Researcher: The target is the phosphocarrier protein HPr from Bacillota: MQQFFYTVKDENGLHARPAGLLTQCAKACSSDIRIVKGEKSADAKRLFSVMALGVAVRDEIAFQIEGPDEEADCAKLKSFCEENF

The starting antibody Fv is: VH: DVQLQESGPSLVKPSQTLSLTCSVTGDSVDDDSWSWIRKFPGNRLEYMGYVSSRGNILYNPSLKSRISITRDTSKNQYYLDLNSVTTEDTATYYCANYFTPYWGQGTLVTVSA VL: DIVLTQSPATLSVTPGNSVSLSCRASQSISNYLHWYQQKSHESPRLLIKFATRLASGIPSRFSGSGSGTDFTLSINSVETEDFGMYFCQQVKSRLRTFGGGTKLEIK

Co-folded model of the target and the binder:
Amino acid sequence: MQQFFYTVKDENGLHARPAGLLTQCAKACSSDIRIVKGEKSADAKRLFSVMALGVAVRDEIAFQIEGPDEEADCAKLKSFCEENF
Amino acid sequence: DVQLQESGPSLVKPSQTLSLTCSVTGDSVDDDSWSWIRKFPGNRLEYMGYVSSRGNILYNPSLKSRISITRDTSKNQYYLDLNSVTTEDTATYYCANYFTPYWGQGTLVTVSA
Amino acid sequence: DIVLTQSPATLSVTPGNSVSLSCRASQSISNYLHWYQQKSHESPRLLIKFATRLASGIPSRFSGSGSGTDFTLSINSVETEDFGMYFCQQVKSRLRTFGGGTKLEIK
């Protein structure tokens, strides 16, 4: 498993546009990817599940990445988060 | 709320296949990752394996030739098959979510002649 | 396989006192360790995730510390409901492994 935490900086949180871009990024990965907020989690490849987490600005979320390519996918997702929200 | 419930026989004869069902509510079987874990007499826990939403599978190497984990999306269930059981396979069997540790109540399976 | 060694095997404590339980990994697992409580005839209950993060609904008297190979579960002012088995689990490898457990019992 690879995991990293990210504190959301986008004033609108993980709204439809960044959630859509995140989902596209996750779909390009071979790993299983979960986004975790508190006790809730979502498959990062499912847009409506990601949006249902209700991630707001300054919320800390975790990405949990599992698969043969998990290290490369983790690095890609870290860069995505820093660039997009 | 996610709920997991194990079902299957409580008694299995040696050399037979142990087959268990996990029924899932509050989540979709094909949208998450699912595990089987067992607890032996004497409180030792063993991770048996998992199946992911993408169909990735990992089996414990100690069980590799005997274990199968499968899913049925239409019933929202996933399954454990353990072939060629012996009395050493007597344990409480749990289904669990792989990432978020929701556990079923467990089902005791005894392997005895 | 990543081996987890828990100590002590049994810990006797008077309610109101504080205790610490040890889990040691055979190799570095960073912070990829969970702690569970299991009472008789119950399924395991998550207490601590990722070494230090309190799980939802768990009392603040529980805390976790450590990283790498040495991990500690601490219980401040043990209550009668806290007696039972405690397991650590590593989640660094896809093949999860568990410690042998610590039994917390009334002194």

Where do they meet?

Modeller: Mostly on the target's strands and loops. With each chain numbered sequentially, the heavy chain faces target Asp32, Arg34, Lys45 and Arg46, the light chain faces target Gln3, Phe5 and Glu60, and both reach target Met1 and Glu66. All structures and affinities here are predictions, with no measurements behind them.

Researcher: Call the best so far the parent sequence. What does light Arg94Phe do?

Modeller: Predicted affinity falls. The arginine only grazes target Glu66, Gly67 and Pro68, but its charge may suit that glutamate. The variant cannot be placed reliably.

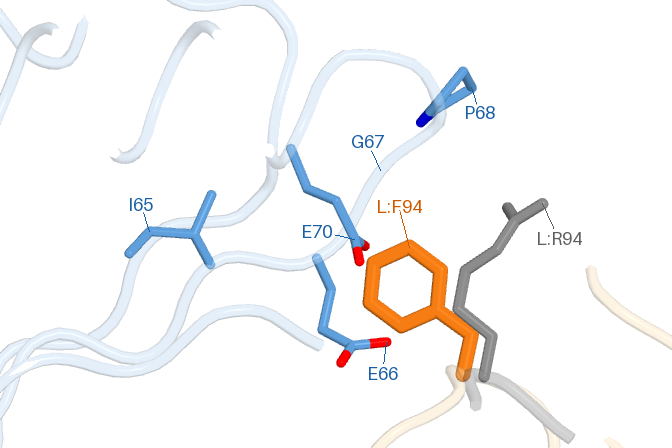
Light Arg94Phe overlaid on the parent's pose, with the old side chain gray, the new one orange and target residues, including Glu66, Gly67 and Pro68, blue. These views use one predicted model apiece and draw its polar contacts as dashes; the discussion ignores those that don't recur across predictions.

Researcher: And light Tyr32Gly?

Modeller: It lowers predicted affinity. The tyrosine rests against target Met1 and hydrogen-bonds to the target Gln3 backbone. Glycine has no side chain for either job, though its pose is uncertain.

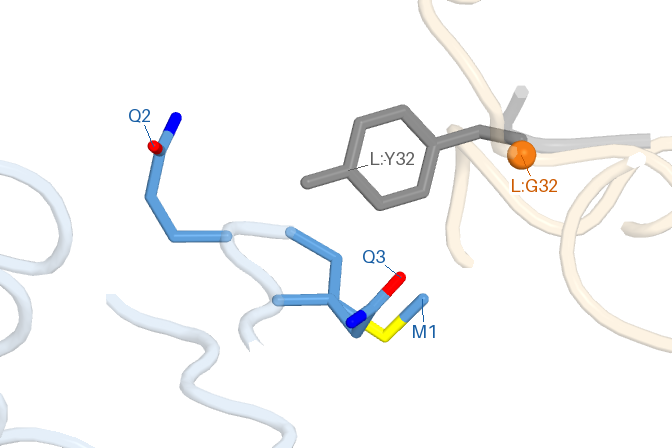
Light Tyr32Gly with target Met1, Gln2 and Gln3.

Researcher: Light Tyr32Asn/Phe50Met?

Modeller: Predicted affinity drops. Both rings lie against target Met1, and light Phe50 also meets target Gln3. Losing their broad surfaces may be the cost, but no dependable pose confirms it.

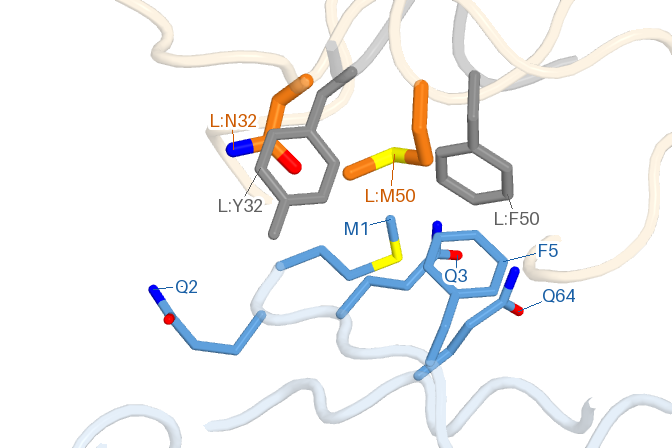
Light Tyr32Asn/Phe50Met with target Met1, Gln3 and Phe5.

Researcher: What about light Phe50Ser/Lys92Leu?

Modeller: The pair reduces predicted affinity. It removes the ring beside target Met1 and Gln3 and changes a residue whose backbone bonds to that of Met1. The new geometry is unclear, and the effects cannot be separated.

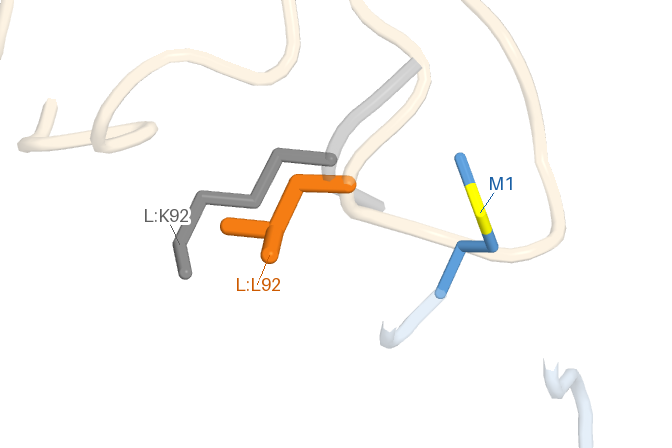
Light Lys92Leu with target Met1.

Researcher: Light Arg94Leu?

Modeller: Predicted affinity falls, so the start remains the parent sequence. Leucine, like phenylalanine, gives no trustworthy pose and removes a positive charge near target Glu66, a possible common cause.

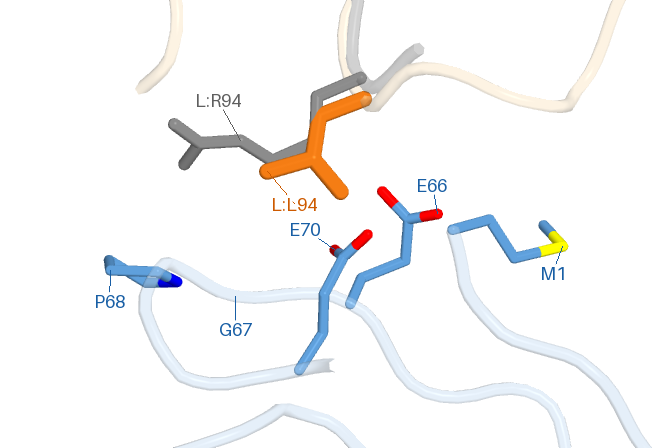
Light Arg94Leu overlaid on the parent's pose, with target Glu66, Gly67 and Pro68.

Researcher: And heavy Arg54Asn/Thr100Ile?

Modeller: Predicted affinity rises sharply, and this becomes the parent sequence. Heavy Arg54 presses against target Lys45, positive against positive, whereas neutral Asn54 hydrogen-bonds to target Asp32. Heavy Thr100 only brushes target Ser41, while the larger, nonpolar isoleucine nestles against target Val36 and Ser41. Less repulsion and fuller packing may both help, but neither mutation is tested alone.

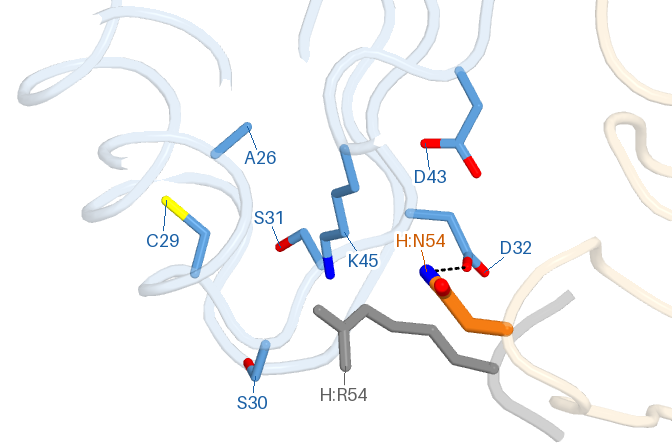
Heavy Arg54Asn with target Asp32, Asp43 and Lys45.

Researcher: What does light Phe50Leu do?

Modeller: It brings a large fall in predicted affinity. Leucine is still hydrophobic, so the ring's flat shape against target Met1 and Gln3 probably matters. Where the leucine settles is unresolved.

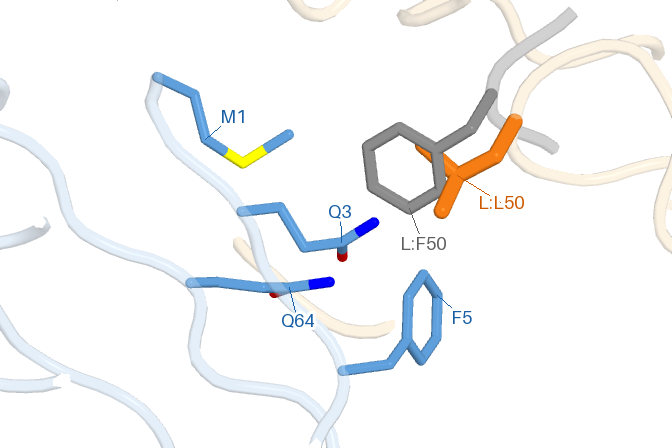
Light Phe50Leu with target Met1, Gln3 and Phe5.

Researcher: Light Ser93Leu/Arg94Gly?

Modeller: Predicted affinity drops steeply. In this parent, light Arg94 lies against target Glu66, which light Ser93 hardly reaches. Lost charge, added bulk or a looser loop could be responsible, but the pose is too uncertain to tell.

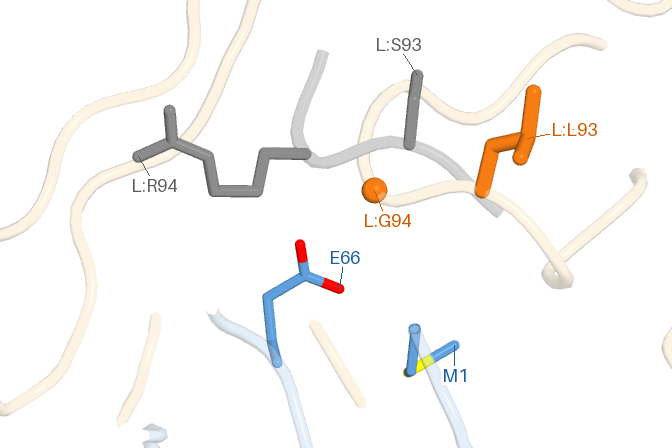
Light Ser93Leu/Arg94Gly with target Met1 and Glu66.

Researcher: How about heavy Ser53Asn?

Modeller: Predicted affinity rises, and the mutation joins the parent sequence. Both residues hydrogen-bond to target Asp43. The longer amide may reach it more comfortably, but the contacts alone do not explain the gain.

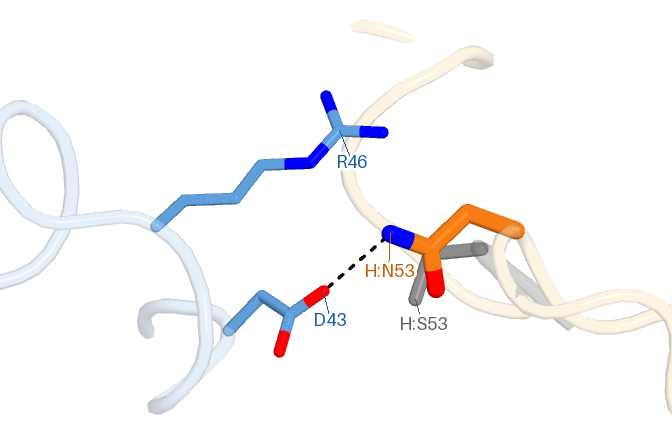
Heavy Ser53Asn with target Asp43 and Arg46.

Researcher: Heavy Asp31Phe?

Modeller: That lowers predicted affinity. The backbone bond to target Arg34 survives, and the ring leans on target Arg46, but the salt bridge to Arg46 and a hydrogen bond to target Ser49 disappear. Those losses apparently outweigh removing a like charge near target Asp43.

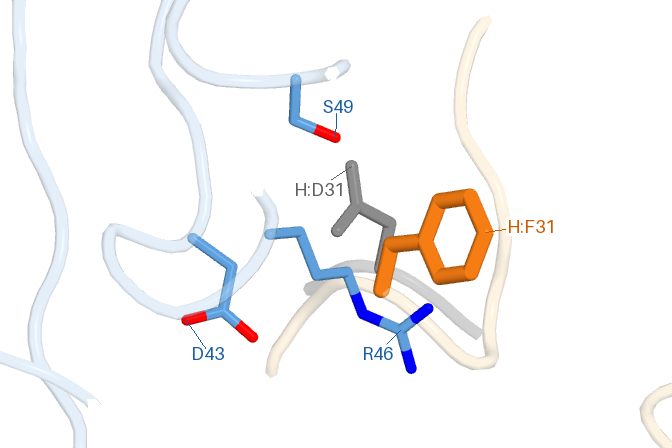
Heavy Asp31Phe with target Asp43, Arg46 and Ser49.

Researcher: And light Arg96Trp?

Modeller: Predicted affinity falls a long way. The arginine forms a salt bridge with target Glu66, while tryptophan finds no lasting contact. Light Arg94 takes up a bridge to Glu66, yet seems unable to compensate, suggesting that the charge's placement matters.

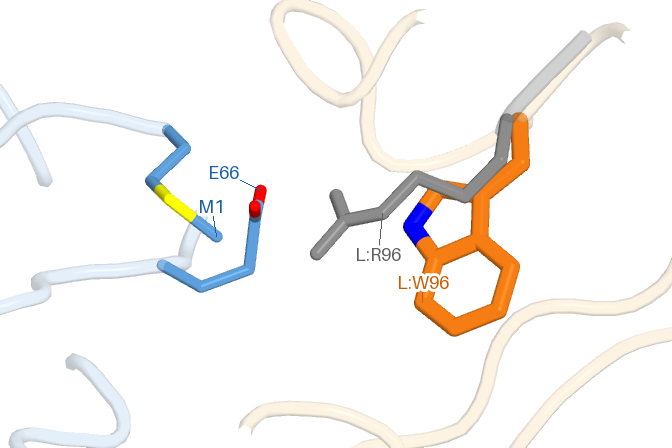
Light Arg96Trp with target Met1 and Glu66.

Researcher: Heavy Asn54Ser?

Modeller: The variant loses predicted affinity. Serine hydrogen-bonds to target Asp32 just as asparagine does, so the contacts leave the difference unexplained.

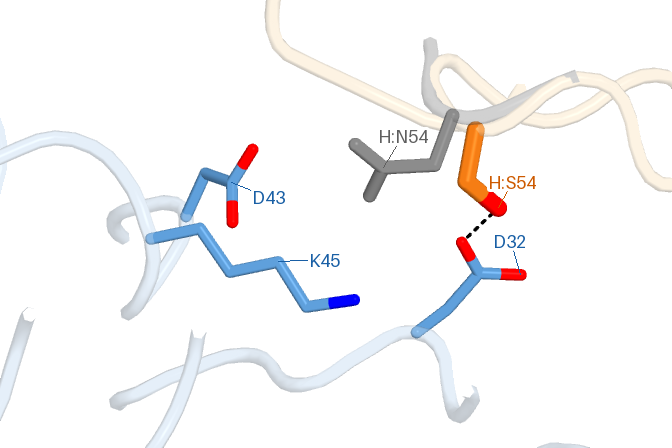
Heavy Asn54Ser with target Asp32, Asp43 and Lys45.

Researcher: What about light Lys92Val?

Modeller: Predicted affinity declines. The bond between this backbone and that of target Met1 persists, so no lost contact accounts for it. Valine's branching or lack of charge might suit the loop less well.

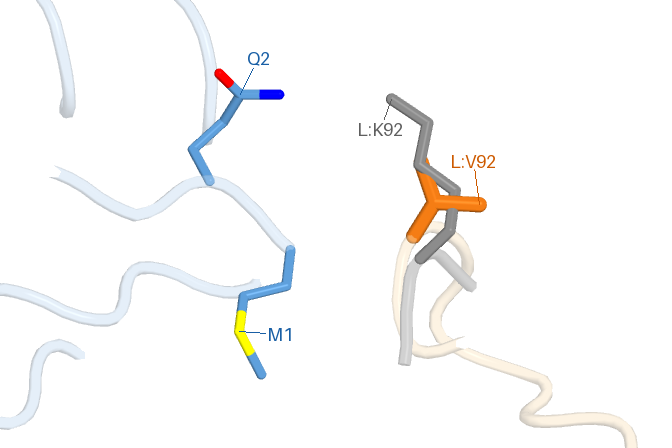
Light Lys92Val with target Met1 and Gln2.

Researcher: Light Phe50Val?

Modeller: Predicted affinity goes down. Valine touches target Phe5 instead of Met1 and Gln3, and light Ser56 loses its packing against target Glu39. As with leucine, an aliphatic group seems a poor substitute for the ring.

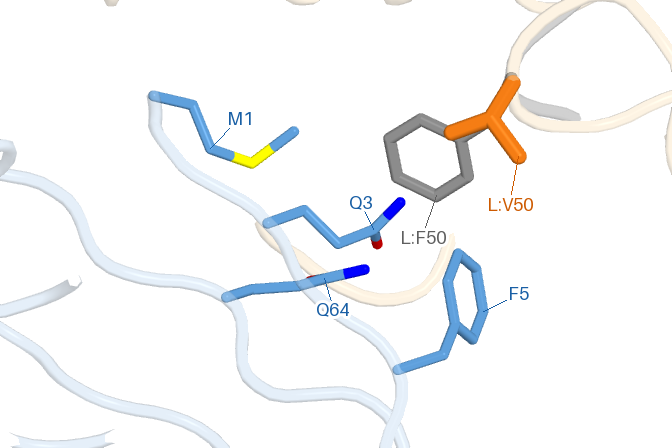
Light Phe50Val with target Met1, Gln3 and Phe5.

Researcher: And heavy Asn56Arg/light Lys49Ser?

Modeller: Together they lower predicted affinity. Heavy Arg56 trades asparagine's hydrogen bond to target Asp32 for a salt bridge and bonds to the backbones of target Ser30 and Glu66. However, heavy Ser52 loses its bond to target Asp32, and heavy Phe99 comes away from target Asp32 and Glu66. The light framework mutation gives up a faint contact with target Gly38. The arginine may disturb its neighbours, though either mutation could be responsible.

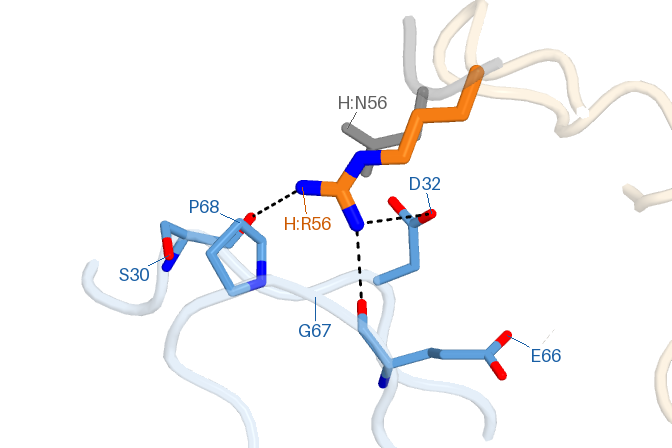
Heavy Asn56Arg with target Ser30, Asp32 and Glu66.

Researcher: Heavy Tyr98Arg?

Modeller: Predicted affinity rises, making this the parent sequence. Tyrosine touches and hydrogen-bonds to target Glu66. Arginine lies against target Asp32 and forms salt bridges with both acids, which plausibly explains the gain. Heavy Asn54 also gains a bond to target Asp43, heavy Phe99 a contact with target Met1, and light Phe50 one with target Gln64.

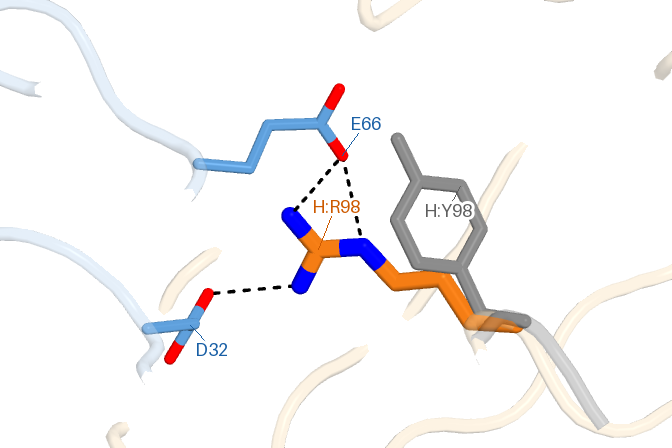
Heavy Tyr98Arg with target Asp32 and Glu66.

Researcher: Which variant is best overall?

Modeller: The one carrying heavy Ser53Asn/Arg54Asn/Tyr98Arg/Thr100Ile and the original light chain, with predicted affinity far above the start: VH: DVQLQESGPSLVKPSQTLSLTCSVTGDSVDDDSWSWIRKFPGNRLEYMGYVSNNGNILYNPSLKSRISITRDTSKNQYYLDLNSVTTEDTATYYCANRFIPYWGQGTLVTVSA VL: DIVLTQSPATLSVTPGNSVSLSCRASQSISNYLHWYQQKSHESPRLLIKFATRLASGIPSRFSGSGSGTDFTLSINSVETEDFGMYFCQQVKSRLRTFGGGTKLEIK

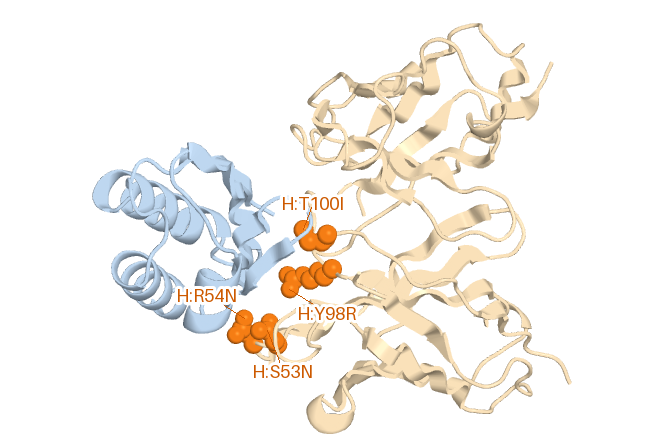
The final complex, with the target pale blue, the binder pale orange and side chains that differ from the start as orange spheres.

Researcher: What does this target want from a binder?

Modeller: The predictions favor well-placed opposite charges: arginines at heavy 98 and light 94 and 96 around target Glu66, the first also reaching target Asp32, and aspartates at heavy 30 to 32 facing target Arg34 and Arg46. They favor neutral hydrogen-bonding groups, heavy Ser52, Asn53, Asn54 and Asn56, beside target Asp32 and Asp43. Aromatic rings at light 32, light 50 and heavy 99 surround target Met1, while heavy Ile100 covers target Val36.

They argue against removing those light-chain rings, swapping the interface's charged residues for hydrophobic ones and, more tentatively, putting arginine at heavy 54 beside target Lys45 or at heavy 56, where a new salt bridge may cost existing contacts.